# Interface substitutions in an antibody Fv designed against XamI

The target was the restriction endonuclease XamI, or a domain of it: MLGSRKADIVVGLWDDRVLAIECKVSNSKVNSVKRIKNDAAVKARSWIQEFGTQLIVPAAVISGVFHPPNLLSAQADGLTIWWAHDLDQMVDWIRRTGG

The starting design was an antibody Fv: VH: EVQLVQSGAEVKKPGSSVKVSCKASGYTSTYALINWVRQAPGQGLEWMGEIRTFNGRTFYAQKFQGRVTITADKSTSTAYMELSSLRSEDTAVYYCARRDITPPDPSPKYYWGQGTTVTVSS VL: DIQMTQSPSSLSASVGDRVTITCRISENIGDGFAWYQQKPGKAPKLLIYAADYLQDGVPSRFSGSGSGTDFTLTISSLQPEDFATYYCQHRYKHIRTFGQGTKLEIK

Here is the predicted structure of the unmutated complex.
Amino acid sequence: MLGSRKADIVVGLWDDRVLAIECKVSNSKVNSVKRIKNDAAVKARSWIQEFGTQLIVPAAVISGVFHPPNLLSAQADGLTIWWAHDLDQMVDWIRRTGG
Amino acid sequence: EVQLVQSGAEVKKPGSSVKVSCKASGYTSTYALINWVRQAPGQGLEWMGEIRTFNGRTFYAQKFQGRVTITADKSTSTAYMELSSLRSEDTAVYYCARRDITPPDPSPKYYWGQGTTVTVSS
Amino acid sequence: DIQMTQSPSSLSASVGDRVTITCRISENIGDGFAWYQQKPGKAPKLLIYAADYLQDGVPSRFSGSGSGTDFTLTISSLQPEDFATYYCQHRYKHIRTFGQGTKLEIK
Repeated sequence: MLGSRKADIVVGLWDDRVLAIECKVSNSKVNSVKRIKNDAAVKARSWIQEFGTQLIVPAAVISGVFHPPNLLSAQADGLTIWWAHDLDQMVDWIRRTGG
Repeated sequence: EVQLVQSGAEVKKPGSSVKVSCKASGYTSTYALINWVRQAPGQGLEWMGEIRTFNGRTFYAQKFQGRVTITADKSTSTAYMELSSLRSEDTAVYYCARRDITPPDPSPKYYWGQGTTVTVSS
Repeated sequence: DIQMTQSPSSLSASVGDRVTITCRISENIGDGFAWYQQKPGKAPKLLIYAADYLQDGVPSRFSGSGSGTDFTLTISSLQPEDFATYYCQHRYKHIRTFGQGTKLEIK
């Protein structure tokens, strides 16, 4: 549990922030609304309200088919997004929090 | 833009303590990482310790463990470094360095104080 | 005990030269590594963090490389403003340690 919601993966960052990761798979553009907008983005807004943006980084790791406007909307809600096939970018992002 | 202003130069006797302040101007953020680094005349840089302002966690270099205390007052945006049991070899310029957390950006952005000269002489 | 050795301690070079400074730690502990520049009478300036990430605003002639126990800072074409002292910094379990420094003098 992370606050009032569960995360799939929780990572402690070098700067003491918490990276809360949702792992999402979608097989269609229609399904991406449910996976991202109604699930991951809702959790992101809840965590930001509960902890503030200086303590938590809500994120999703995604695979499959997603509609780009849904991804942009989720990012505007504070969700950081990485593709499952390019997790080296996520590892590098984590390393950079150590300064 | 964040600016850090440190307290003025101090002359201290051996065995006493010094407390250096580091105030961020124009800043109201509740979370930062504040580092203290010193440099003796003609010598290299020496990391002393760090405080995380939101949770109060501190980390100290082993050399200073037991003699240094780093604190922060979020209401005044001021960090403090206190070094006790001063010796002549503690004569140095003491710097504070502040890293602000700017979500979601992982890149460090350090702001440095101007330095505070502490002279320990018998 | 983790030992860290920065070399050389001083270096003379000409404008336009390629300069390499090294920092070696006694064992691979897998944590962060940074490079700082300091000019006389000034606070240090971060150049490279996480071994090879260039800090914003730092010229692209600076680069970092290395992993494990050996780390390098390279200046590909030395400029007059690069006359300074350079420090490596290692981070392990939130504890940071600076190297001894390399004074870079221009001939």

The site comprised a loop and strand at Trp14 to Arg17, a loop at Thr53 to Leu55, and a helix carrying Asp92 to Gly98, followed by the terminal Gly99. Binder residues are marked HC (heavy chain) or LC (light chain), and unmarked residues belong to the target. Numbering is sequential along each chain and follows no antibody scheme. All structures and outcomes were predicted computationally, and none was checked by experiment.

Each step modified the incumbent, the best design up to that point, and substitutions were carried forward only where stated.

## Step 1: HC P103S and HC P106L

HC P103S with HC P106L gave a predicted loss against the starting design. In CDR-H3, HC Pro103 had rested against Thr53 and Gln54, and HC Pro106 against Trp93, Arg96 and Thr97. The variant could not be placed reliably. Because proline restricts the backbone, the loop may have lost shape as well as packing.

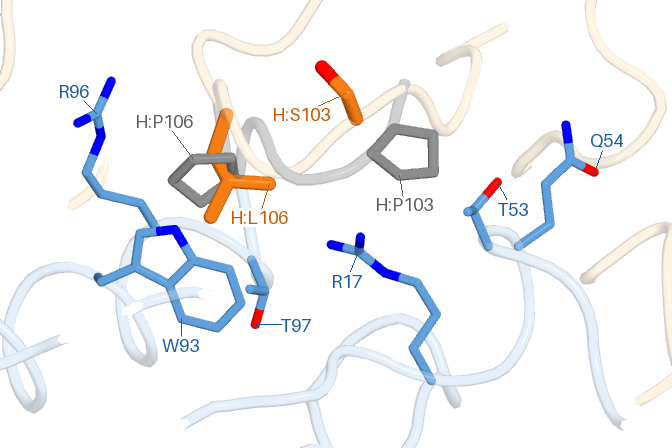
HC P103S and HC P106L near Thr53, Gln54, Trp93, Arg96 and Thr97, with old side chains in gray, new ones in orange and target residues in blue. In every panel, a dashed line is a polar contact in that particular model; the text goes by what most predictions agree on, which may be fewer bonds.

## Step 2: HC I101L and LC R91K

The variant carrying HC I101L and LC R91K scored below the incumbent. HC Ile101 had contacted Asp15 and Arg17, while LC Arg91 had lain against Trp14 and hydrogen-bonded to the Gly98 backbone. The new binding geometry was uncertain. As both substitutions were conservative, side-chain shape probably mattered in at least one position.

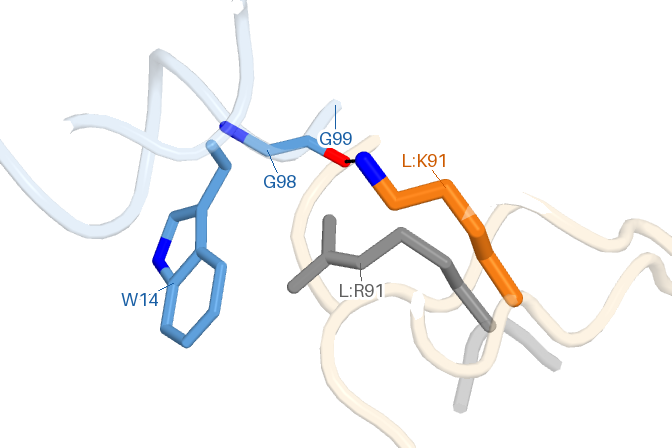
LC R91K beside Trp14, Gly98 and Gly99.

## Step 3: LC D31L and LC Y49W

With LC D31L and LC Y49W, the Fv was predicted to bind far more weakly. LC Asp31 had only grazed Trp14, whereas the framework residue LC Tyr49 had hydrogen-bonded to Arg96 and packed against it and Gly99. No dependable complex emerged, but tryptophan's bulk and lack of a hydroxyl offered a plausible cause.

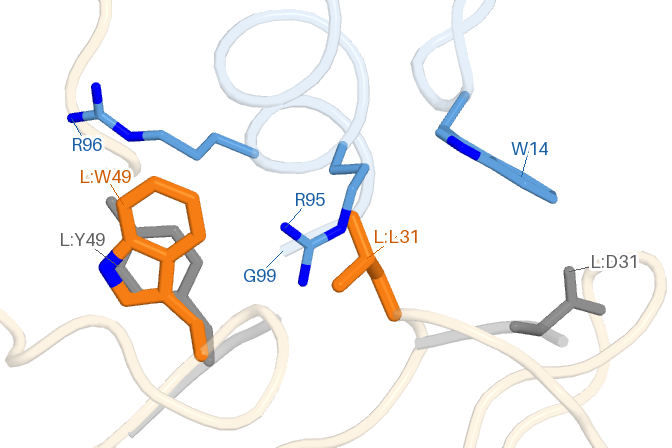
LC D31L and LC Y49W, overlaid on the incumbent's pose, with Trp14, Arg95, Arg96 and Gly99.

## Step 4: HC R99D and HC S107W

HC R99D and HC S107W produced a large predicted loss. HC Arg99 had hydrogen-bonded to the Thr97 backbone and HC Ser107 to Arg96; the new contacts could not be assigned. The end of a helix exposes carbonyl oxygens, which would presumably suit arginine better than aspartate.

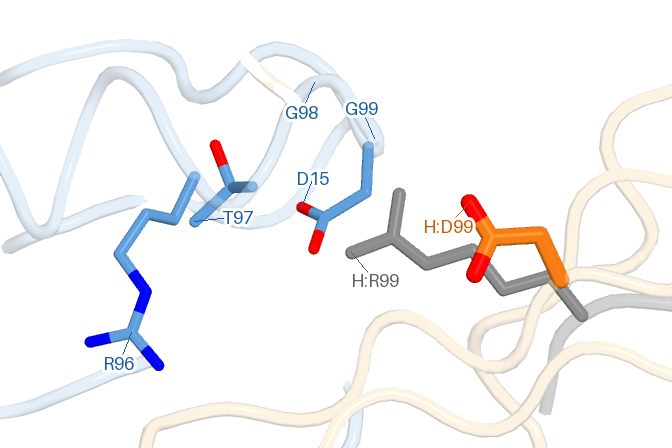
HC R99D, overlaid on the incumbent's pose, with Asp15 and Arg96 to Gly99.

## Step 5: HC N55T and LC Y53F

HC N55T and LC Y53F produced a predicted gain, and this variant became the incumbent. HC Thr55 preserved the hydrogen bond to Asp16. LC Phe53 gave up tyrosine's hydrogen bond to Asp92 but packed against Arg95 as well as Asp92 and Arg96. Elsewhere, LC Asp52 gained a salt bridge to Arg95, and HC Thr30 lost its bond to Gln54. Closer engagement of Arg95 may have outweighed the lost bonds, although neither substitution was tested alone.

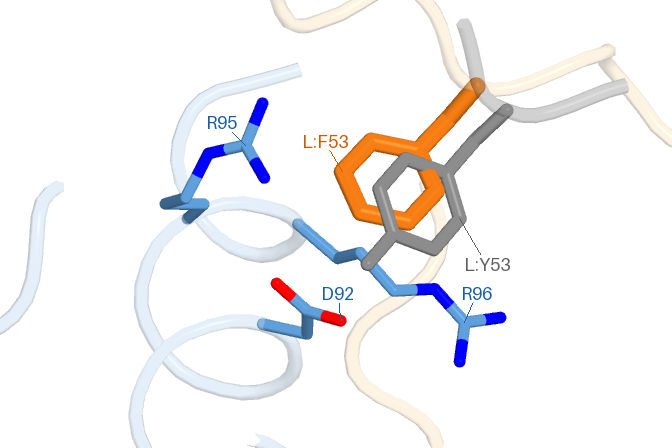
LC Y53F beside Asp92, Arg95 and Arg96.

## Step 6: HC L33A and HC I101S

The design with HC L33A and HC I101S was expected to be a weaker binder. HC Ala33 lost leucine's contact with Asp15, and HC Ser101 merely brushed Asp15, where isoleucine had packed against both Asp15 and Arg17. New hydrogen bonds from HC Tyr110 and LC Arg96 to the Gly99 backbone apparently did not compensate for the smaller side chains.

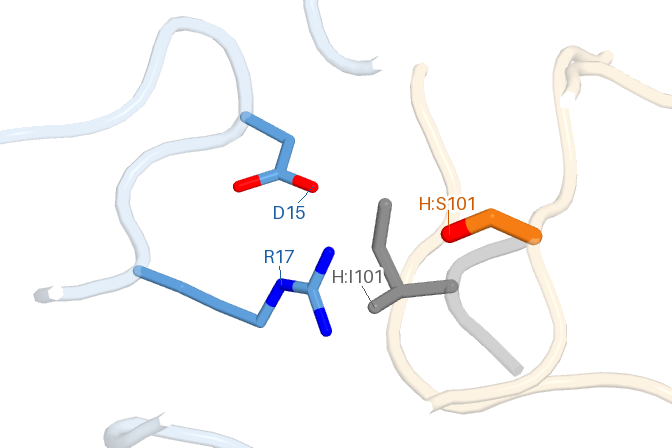
HC I101S beside Asp15 and Arg17.

## Step 7: HC R52S and HC T55Q

Together, HC R52S and HC T55Q scored below the incumbent. HC Ser52 hydrogen-bonded to Asp16 but lacked arginine's salt bridge to it and its bond to the Trp14 backbone. HC Gln55 touched Asp16 without threonine's hydrogen bond. This suggested that neutral contacts were a poor replacement for charge pairing at this carboxylate.

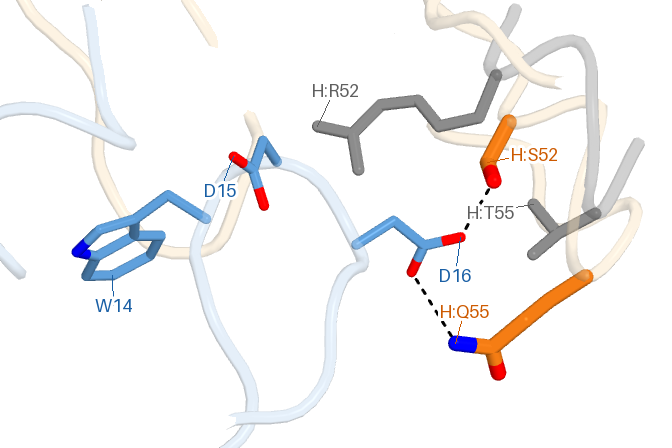
HC R52S and HC T55Q with Trp14, Asp15 and Asp16.

## Step 8: HC R52P and LC F53N

Combining HC R52P with LC F53N led to a large predicted loss, with no well-defined binding mode. The pair removed both a salt-bridge partner of Asp16 and the ring that lay over Asp92, Arg95 and Arg96. Proline may also have distorted CDR-H2.

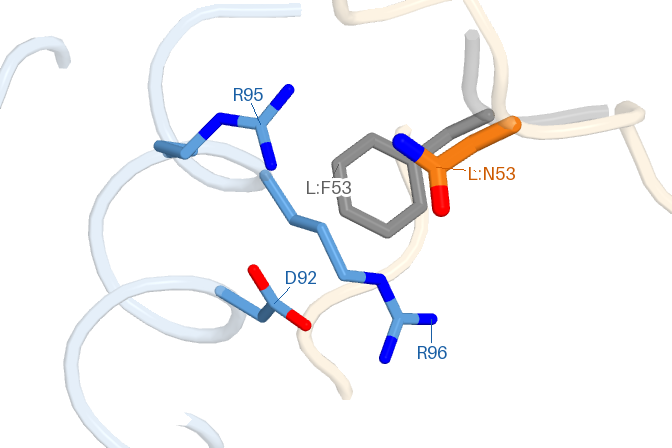
LC F53N, overlaid on the incumbent's pose, with Asp92, Arg95 and Arg96.

## Step 9: HC F54Y and HC D105G

HC F54Y and HC D105G left predicted binding essentially unchanged and were not retained. HC Tyr54 kept phenylalanine's contact with Leu55 but not with Gln54. The HC Gly105 backbone hydrogen-bonded to Arg17, which aspartate had scarcely reached, while HC Pro108 lost its packing against Gly99. These changes may have cancelled out.

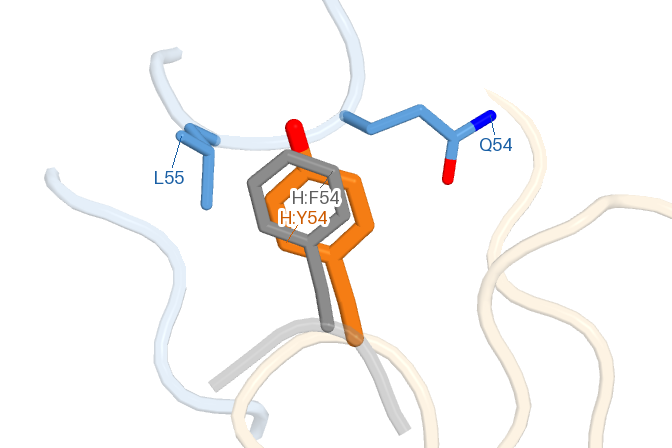
HC F54Y beside Gln54 and Leu55.

## Step 10: HC T55N and LC R91K

The reversion HC T55N, paired with LC R91K, was predicted to bind more weakly. The modelled complex was too uncertain to show whether contacts with Asp16, Trp14 and Gly98 survived. As in step 2, lysine may have been unable to reproduce the packing and hydrogen bonding of arginine's flat guanidinium group, though its effect was never isolated.

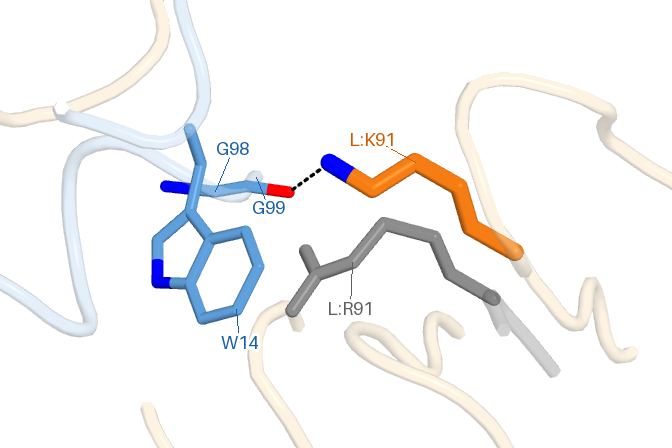
LC R91K with Trp14, Gly98 and Gly99.

## Step 11: HC R57E and LC F53W

An Fv bearing HC R57E and LC F53W was expected to be a much weaker binder, and its orientation was unresolved. HC Arg57 had formed a salt bridge with Asp16, which glutamate would probably repel. Tryptophan may also have been too large for the place of LC Phe53 on the helix.

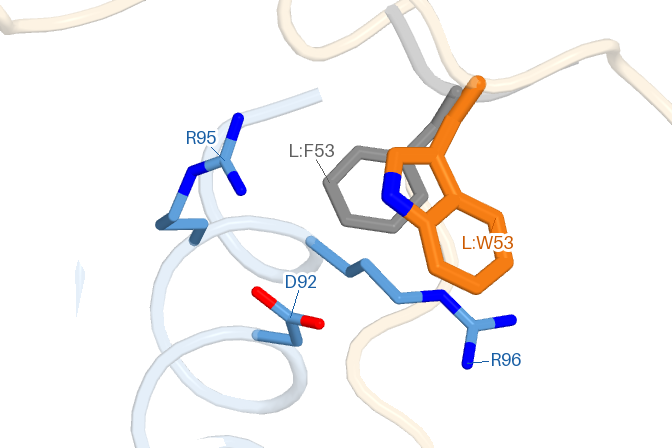
LC F53W, overlaid on the incumbent's pose, with Asp92, Arg95 and Arg96.

## Step 12: HC F54N and HC P104N

With HC F54N and HC P104N, the Fv was predicted to bind more tightly and replaced the incumbent. HC Asn54 retained phenylalanine's contacts with Gln54 and Leu55 and added a hydrogen bond to the Gln54 backbone. HC Asn104 bonded to Thr80, whereas proline had only skimmed Trp93. Either amide could have offset the accompanying loss of HC Pro108 packing against Gly99.

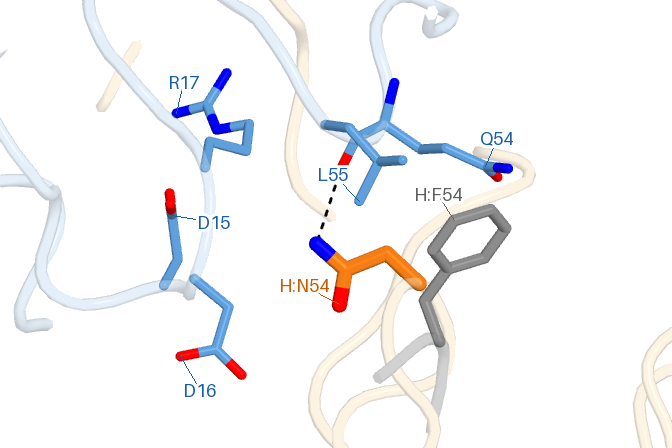
HC F54N among Asp15, Asp16, Arg17, Gln54 and Leu55.

## Step 13: HC R57T and LC Y49R

HC R57T with LC Y49R scored far below the incumbent. Threonine could not replace the salt bridge to Asp16, and LC Arg49 put a positive charge where tyrosine had lain against Arg96 and Gly99. Repulsion by Arg96 was plausible, but no trustworthy structure was available to show it.

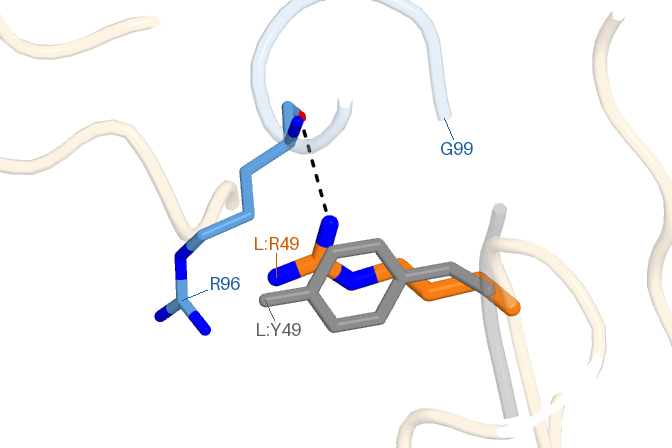
LC Y49R beside Arg96 and Gly99.

## Step 14: LC I29V and LC D52E

LC I29V with LC D52E scored above the incumbent, and both were carried forward. Neither residue at LC position 29 made lasting contact with the target, and LC Glu52 kept aspartate's salt bridge to Arg95. The contacts therefore did not explain the gain, although glutamate's longer reach may have eased that pairing.

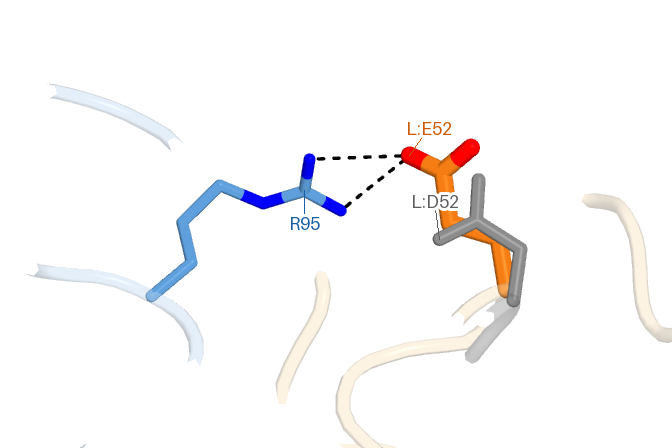
LC D52E beside Arg95.

## Step 15: HC R99W and HC I101R

Introducing HC R99W and HC I101R caused a large predicted loss. HC Trp99 rested against Gly99 and lacked arginine's hydrogen bond to the Thr97 backbone. HC Arg101 exchanged isoleucine's packing against Arg17 for a salt bridge to Asp15 and contact with Thr97, against which HC Pro106 no longer packed. The new salt bridge seemingly could not make up for disruption at the helix end.

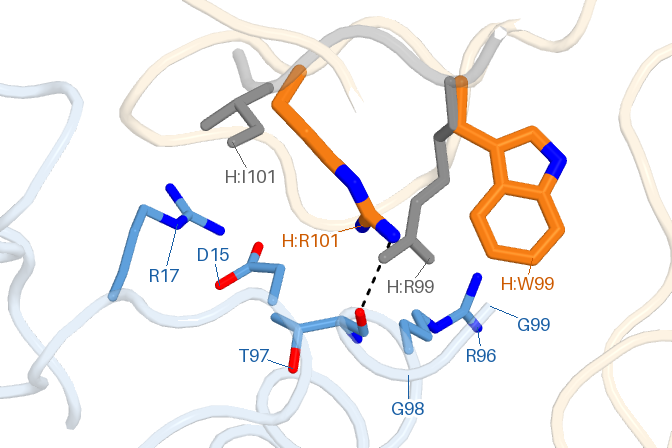
HC R99W and HC I101R with Asp15, Arg17 and Arg96 to Gly99.

## Step 16: HC L33Y and HC R52N

The variant with HC L33Y and HC R52N was predicted to bind far more weakly. HC Tyr33 traded packing against Asp15 for a hydrogen bond to Asp16, but HC Asn52 hardly reached Asp16 and lost the bond to Trp14. HC Asn54 also lost its bonds to the Asp15 and Gln54 backbones, suggesting a wider disturbance of CDR-H2 that new LC contacts with Trp14 and Asp16 did not offset.

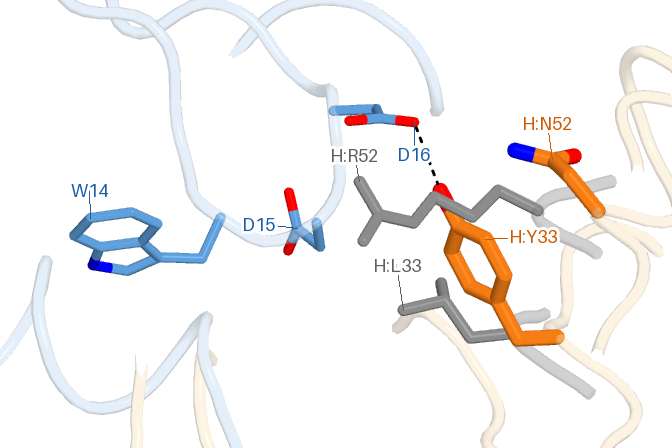
HC L33Y and HC R52N with Trp14, Asp15 and Asp16.

## The design with HC F54N, N55T and P104N and LC I29V, D52E and Y53F

The best design overall came from step 14 and scored far above the start, with a confidently predicted interface: VH: EVQLVQSGAEVKKPGSSVKVSCKASGYTSTYALINWVRQAPGQGLEWMGEIRTNTGRTFYAQKFQGRVTITADKSTSTAYMELSSLRSEDTAVYYCARRDITPNDPSPKYYWGQGTTVTVSS VL: DIQMTQSPSSLSASVGDRVTITCRISENVGDGFAWYQQKPGKAPKLLIYAAEFLQDGVPSRFSGSGSGTDFTLTISSLQPEDFATYYCQHRYKHIRTFGQGTKLEIK

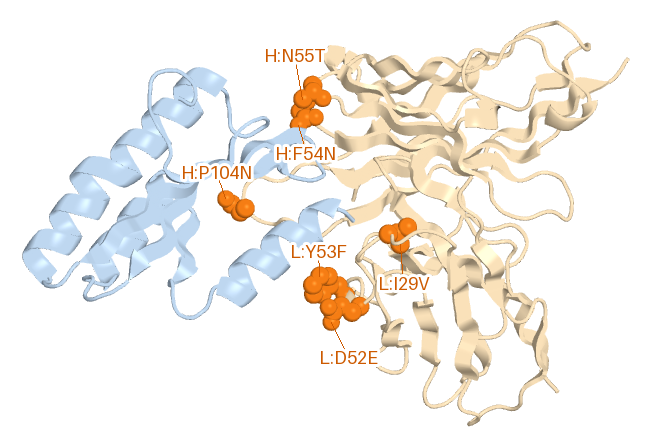
The final complex, with the target in pale blue, the binder in pale orange and side chains that differ from the start as orange spheres.

Because substitutions were always paired, preferences at single positions remained inferences. Around Asp16, the predictions favored arginines at HC 52 and 57, supported by small polar side chains: asparagine at HC 54 and threonine at HC 55. Aliphatic HC Leu33 and HC Ile101 supplied packing against Asp15 and Arg17. In CDR-H3, the prolines at HC 103 and 106 appeared worth keeping, whereas HC 104 accepted asparagine.

Along the helix, the predictions favored single aromatic rings, LC Tyr49 and LC Phe53, against Arg96, and an acidic LC Glu52 opposite Arg95. HC Arg99, LC Arg91 and the unvaried LC Arg96 provided hydrogen bonds to the backbone at the helix end. The models disfavored variants that replaced an interface arginine, even with lysine, shrank the aliphatic pair, introduced tryptophan at the helix, or placed like charges opposite Asp16 or Arg96.